# Designing a minibinder for an NmrA-like protein

The target is an NmrA-like domain-containing protein from the Bacteroidota/Chlorobiota group.

Target sequence: MKNMKVLVYGAAGSQQFPVINALKSKGAEVFATTHQPENIEILKTAGAEPVIANMNNRERLFEITKGIDAISLLVPFFLENPLDGLDYAKNAIDAAIENNVKLLVWNTSGFILPVKIGNPSLDIRIDIADYLKQSGLPHIIIQPSVYAENLLGPWTAPYVKNEQTVTYPTPEEMPVGWIATKDVITFVAEAIYSPQLAGQSFQVSGVENLTGSQLANKFSIALSKTVQYRQMPPKEFGKILDGLFGEGAGKGAETMYQEITDTKQYPIMHSANLSEVLEKLPIKMTSIEEWVSQNIQSFN

Starting binder sequence: MEKPVKEIKKWAIKKLVEALKNPKSPEDMREGLREFREEFDEKIKNLPLTPKEQFKARMLFHEAEIVMRVLLEDLEEKEKEEEE

All structures and binding outcomes here are computed predictions, with no affinity measurements behind them.

## Round 1: alanine in place of Arg37, glutamine in place of Arg58, leucine in place of Val70

Do these binder mutations strengthen binding? Yes, predicted binding strengthens, and a binder that could not be reliably placed now docks. Ala37 rests against target Gln297, Leu70 meets target Pro18 and Lys182, and Gln58 only grazes the surface. A larger nonpolar contact or the removal of bulky positive charges may help. All three mutations enter the parent sequence.

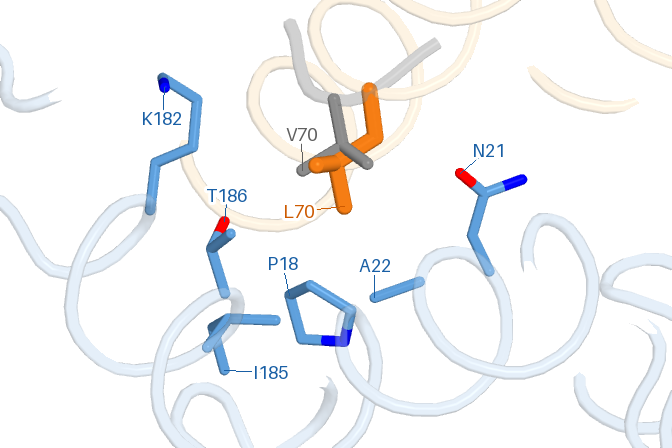
Leucine (orange) in place of Val70 (gray), with target residues including Pro18 and Lys182 in blue. Only one of the repeated predictions is pictured each time, with dashes for its possible hydrogen bonds; a bond that most other predictions lack is treated as absent in the text.

## Round 2: leucine in place of both Asp41 and Pro51, tryptophan in place of Lys52

Would you expect this trio to help the binder engage? No, it should hinder engagement, and the placement becomes uncertain. Asp41, in the binder's second helix, forms a salt bridge with target Lys161 that leucine cannot make. That loss is a plausible cause, though the changes near target Leu244 may contribute. The parent stays.

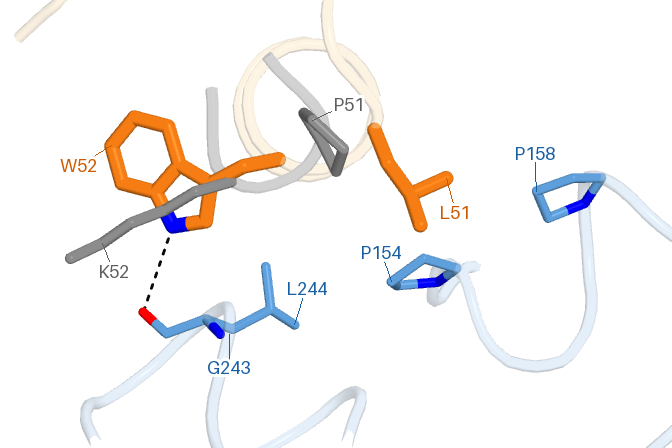
Tryptophan in place of Lys52 and leucine in place of Pro51, near target Gly243 and Leu244.

## Round 3: glutamate in place of Asp41, isoleucine in place of Phe55

Briefly, what does this pair do to binding? It severely impairs predicted binding and is dropped. Phe55, in the binder's third helix, lies against target Pro154, Trp155, Leu244 and Phe245. Isoleucine may cover that nonpolar patch poorly, while glutamate keeps the charge at 41 but changes its reach.

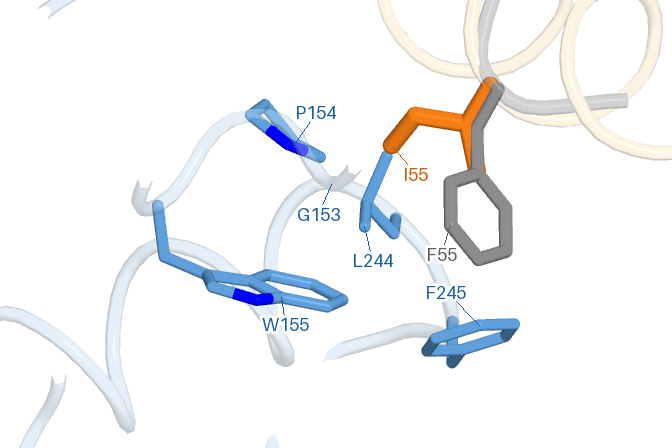
Isoleucine in place of Phe55, overlaid on the parent pose beside target Trp155 and Phe245.

## Round 4: asparagine in place of Phe55, phenylalanine in place of Arg69

Can you tell me whether these mutations damage the interface? Yes, modelled binding suffers greatly, so neither is kept. Asparagine offers a polar amide to the nonpolar patch, and phenylalanine cannot reproduce Arg69's hydrogen bond to the backbone of target Gln294. Either could explain why no dependable complex emerges.

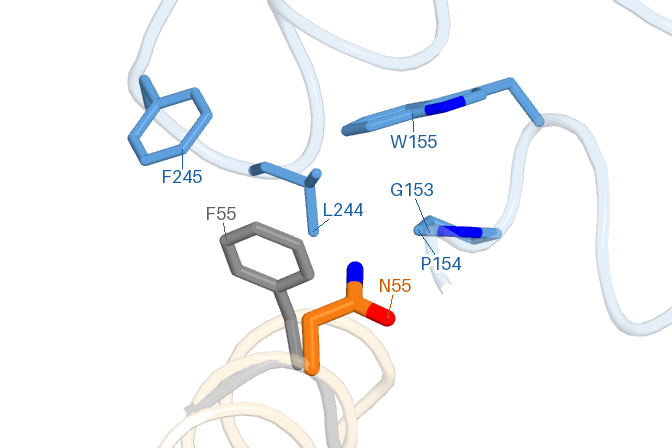
Asparagine in place of Phe55, overlaid on the parent pose beside target Pro154 and Trp155.

## Round 5: leucine in place of Ile66, tyrosine in place of Arg69

Does this pair strengthen binding? No, predicted binding weakens, docking becomes unreliable, and the parent stands. Ile66 fits against target Pro18, Thr181 and Lys182, where leucine's different branching may sit less well. Tyrosine can donate a hydrogen bond, but lacks arginine's charge and flexibility.

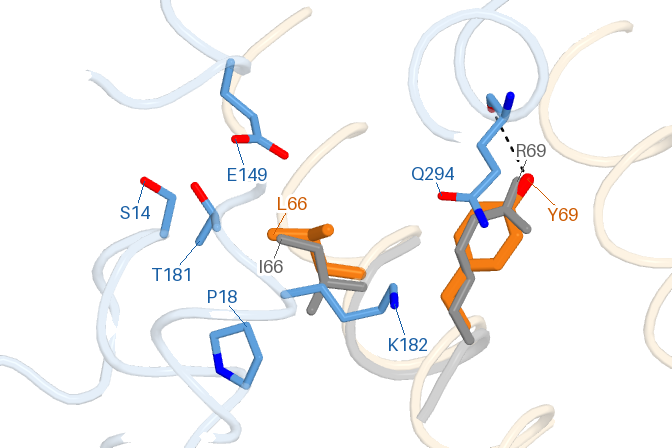
Leucine in place of Ile66 and tyrosine in place of Arg69, near target Pro18, Lys182 and Gln294.

## Round 6: leucine in place of Lys9, methionine in place of Leu71

Would you expect these mutations to help engagement? Yes, they are predicted to help, and both are kept. In the binder's first helix, Lys9 only brushes target Asn39, whereas Leu9 settles against target Ile42, and binder Ile13 gains contact with target Glu41. Position 71 stays peripheral, so the new hydrophobic pairing seems the likelier cause.

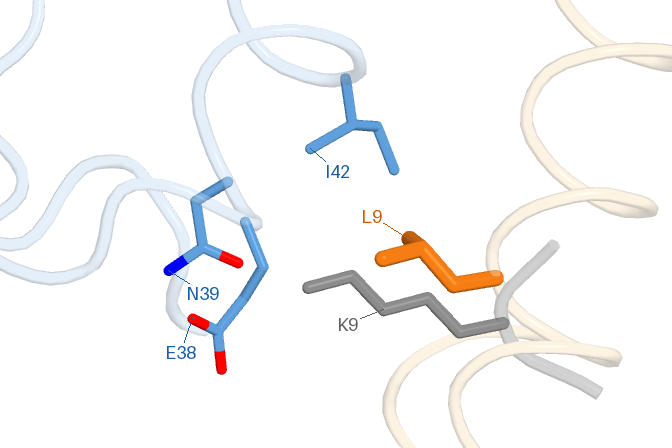
Leucine in place of Lys9, near target Glu38, Asn39 and Ile42.

## Round 7: alanine in place of Gln54, asparagine in place of Arg69

In brief, what happens to binding? It is predicted to fall sharply, and both mutations are discarded. Gln54 has no lasting target contact, so suspicion falls on position 69, where asparagine is probably too short to reach the backbone of target Gln294.

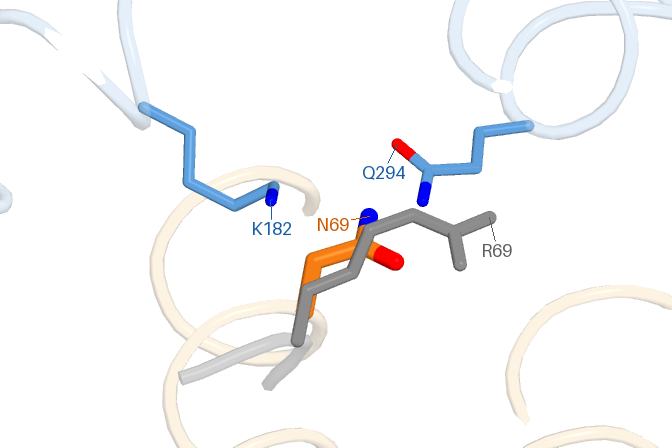
Asparagine in place of Arg69, near target Lys182 and Gln294.

## Round 8: serine in place of both Ala37 and Glu63, aspartate in place of Leu70

Would you say this trio damages the interface? No, predicted binding holds, though the parent is retained. Ser63 keeps glutamate's contacts with target Ser14 and Phe17, and Asp70 trades nonpolar packing for a salt bridge with target Lys182. Binder His62 gains a hydrogen bond while binder Asp74 loses one, so gains and losses may cancel.

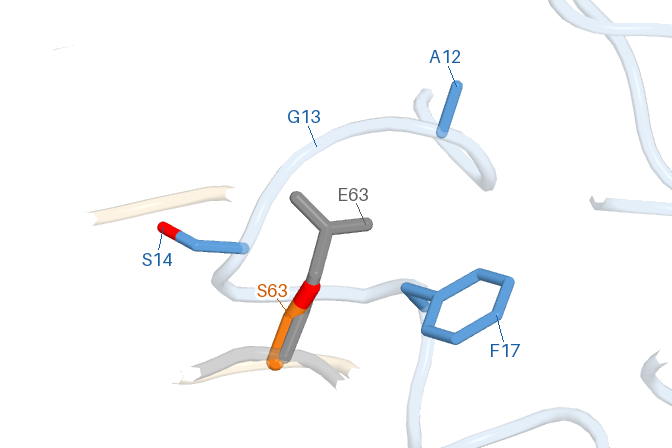
Serine in place of Glu63, near target Ser14 and Phe17.

## Round 9: arginine in place of Ile13, asparagine in place of Leu20, tyrosine in place of Glu73

Do these mutations strengthen binding? No, computed binding becomes far weaker, and none is kept. In the parent, Ile13 and Leu20 lie along target Glu41, Ile42 and Thr45, while Glu73 pairs with target Lys182. The replacements probably disrupt nonpolar packing and charge pairing together.

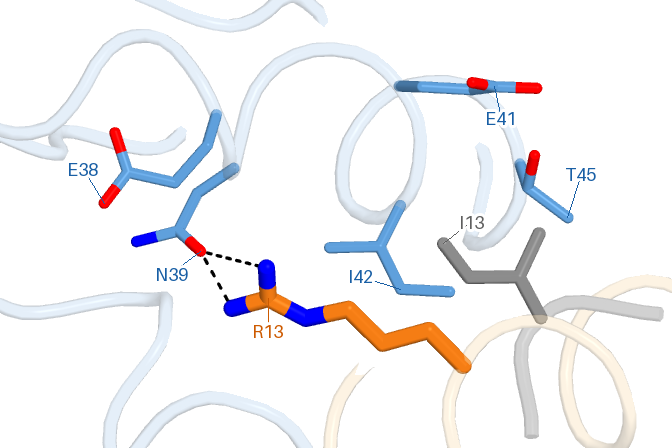
Arginine in place of Ile13, near target Glu41, Ile42 and Thr45.

## Round 10: tyrosine in place of Lys52, asparagine in place of Phe55

Would you expect this pair to help the binder engage? No, it is predicted to hinder engagement badly, so the parent remains. Lys52 merely skims target Gly243 and Leu244. Losing Phe55's ring from the nonpolar patch is the likelier problem, as rounds 3 and 4 also suggest.

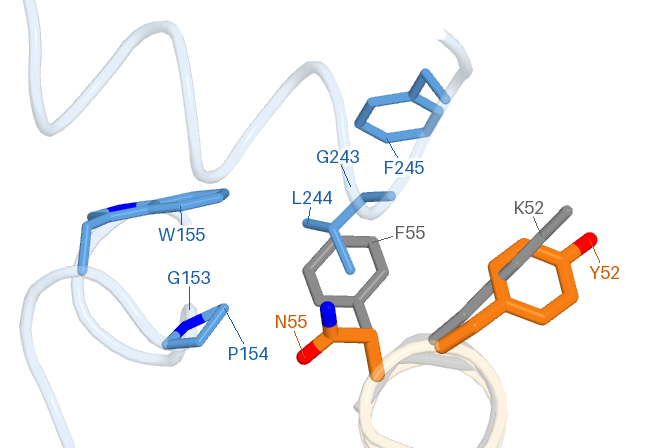
Asparagine in place of Phe55 and tyrosine in place of Lys52, overlaid on the parent pose near target Trp155 and Leu244.

## Round 11: tyrosine in place of Phe55, leucine in place of Glu63

Briefly, what is the effect on binding? Predicted binding is impaired, although the binder still docks. Tyr55 retains most of the patch but loses target Phe245, and Leu63 exchanges target Phe17 for Pro18. Binder Ile13 and Leu16 also lose contacts, perhaps outweighing gains elsewhere. Neither mutation is kept.

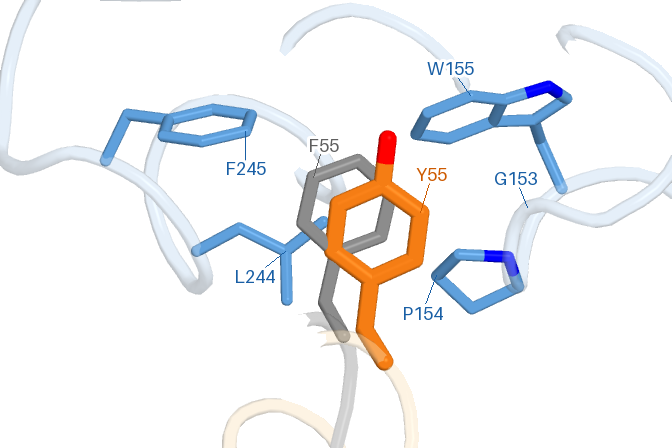
Tyrosine in place of Phe55, near target Trp155, Leu244 and Phe245.

## Round 12: arginine in place of Met1, phenylalanine in place of Glu63

Can you tell whether this pair damages the interface? Yes, modelled binding suffers heavily, and the pair is dropped. Met1, in the binder's opening loop, touches target Glu38, which might seem to suit arginine. A bulky ring at 63 may crowd target Ser14 and Phe17, but without a trustworthy complex that remains a guess.

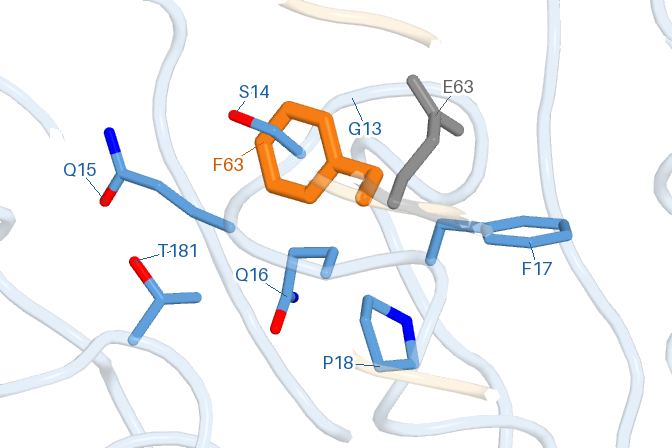
Phenylalanine in place of Glu63, overlaid on the parent pose near target Ser14, Phe17 and Pro18.

## Round 13: serine in place of Ile13, phenylalanine in place of Lys52, aspartate in place of Glu63

Does this combination strengthen binding? No, predicted binding weakens, and the binder sits differently. Ser13 hydrogen-bonds to target Glu38 and Asn39, Asp63 bonds to target Ser14, and Phe52 reaches target Phe245. These contacts apparently fail to compensate for the old arrangement, including Ile13 against target Ile42. The parent stays.

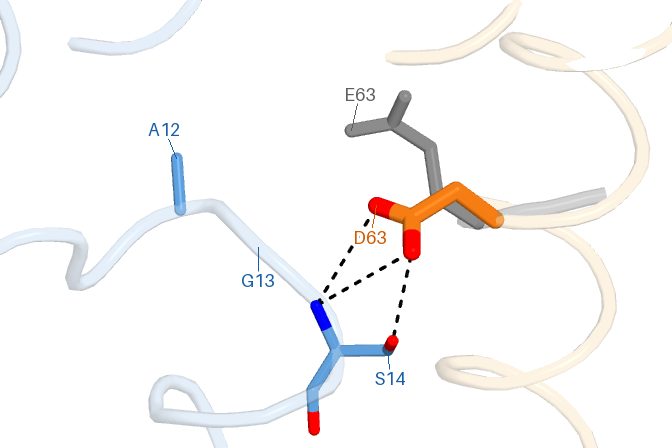
Aspartate in place of Glu63 near target Ala12, Gly13 and Ser14, with the parent overlaid on the variant's pose.

## Round 14: threonine in place of both Ile13 and Val67, alanine in place of Glu63

Would you expect these mutations to help engagement? Yes, the prediction improves, and all are kept. Thr13, branched like isoleucine, preserves the old contacts and also touches target Thr45. Ala63 meets target Ser14 and Phe17, perhaps avoiding the cost of partly burying a charge. Thr67 retains only target Asn21. Notice that binder Arg69 loses its hydrogen bond while gaining contact with target Lys182, so that bond alone may not explain its value.

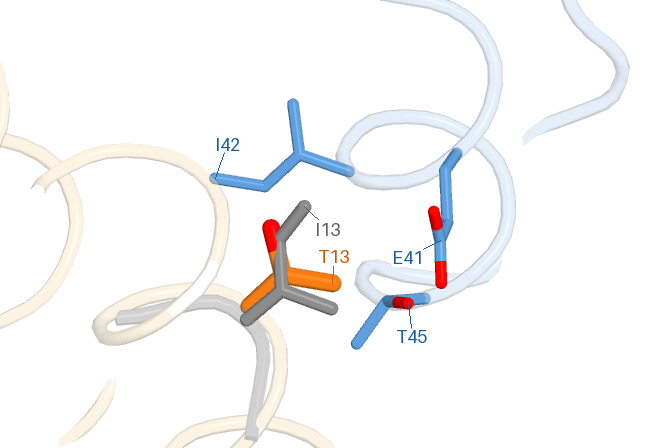
Threonine in place of Ile13, near target Glu41, Ile42 and Thr45.

## Round 15: asparagine in place of both His62 and Glu65

In short, how does binding respond? It is predicted to improve, and both asparagines join the parent sequence. His62's packing against target Leu152 gives way to glancing contacts, and position 65 remains marginal. Binder Lys6 gains contact with target Glu38, but the local contacts do not explain the improvement.

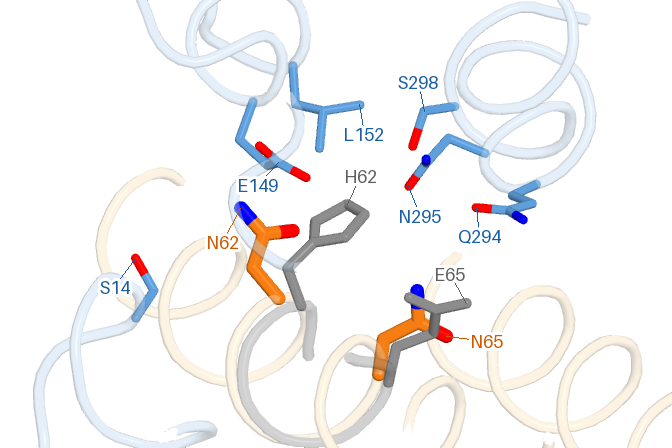
Asparagine in place of His62 and Glu65, near target Glu149, Leu152 and Asn295.

## Round 16: isoleucine in place of Thr13, threonine in place of Ile66

Would you say this exchange damages the interface? No, computed binding holds about level, and the parent is retained. Either residue at 13 touches target Glu41 and Ile42. Thr66 loses target Glu149 but keeps Pro18, Thr181 and Lys182. Some first-helix contacts disappear, yet the shared branching of threonine and isoleucine may preserve the fit.

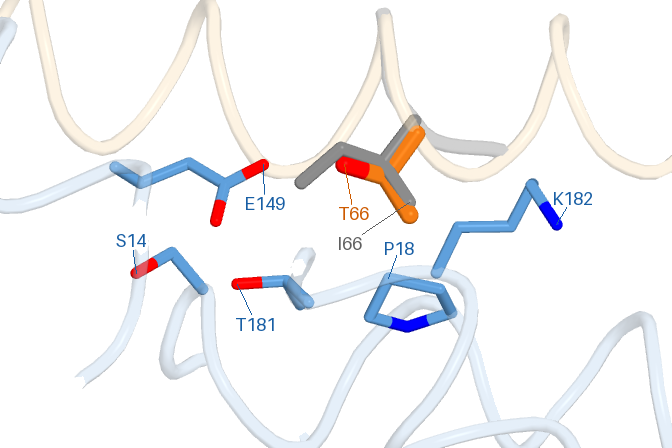
Threonine in place of Ile66, near target Pro18, Thr181 and Lys182.

## Round 17: aspartate in place of both Val17 and Glu73

Do these mutations strengthen binding? Yes, predicted binding strengthens, and both are kept. Asp17 still touches target Thr45, Asp73 maintains the salt bridge with target Lys182, and binder Leu20 gains contact with target Ala46. The shorter acid may sacrifice less flexibility on pairing, though neither mutation is tested alone.

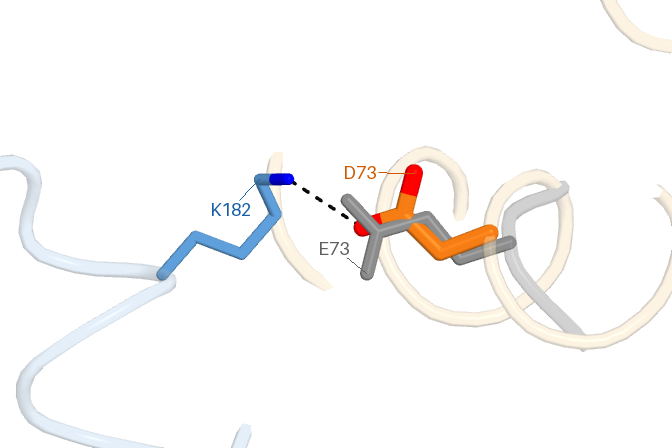
Aspartate in place of Glu73, beside target Lys182.

## What does this target want from a binder?

The best design comes from round 17, with a confidently modelled interface and far better predicted binding than the start.

Final binder sequence: MEKPVKEILKWATKKLDEALKNPKSPEDMREGLREFAEEFDEKIKNLPLTPKEQFKAQMLFNAANITMRLMLDDLEEKEKEEEE

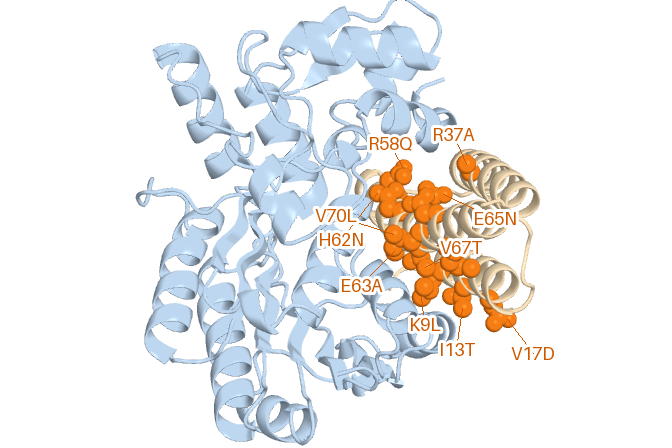
The final complex, with the target pale blue, the binder pale orange and side chains that differ from the start as orange spheres.

Because mutations always come in groups, each preference is an inference. On the binder's third helix, the predictions favor phenylalanine at 55 for the patch around target Trp155, a small neutral residue at 63, and a branched one, isoleucine or threonine, at 66. They also favor arginine at 69 reaching target Gln294, with leucine at 70 and an acid at 73 beside target Lys182.

On the first helix, they favor leucine at 9 and 20 and threonine or isoleucine at 13, lying along the target helix around Ile42 and Thr45. On the second, they favor aspartate at 41 opposite target Lys161.

They disfavor combinations that replace binder Phe55, Arg69 or Asp41, put bulky nonpolar groups at 63, or introduce an aromatic ring at 52.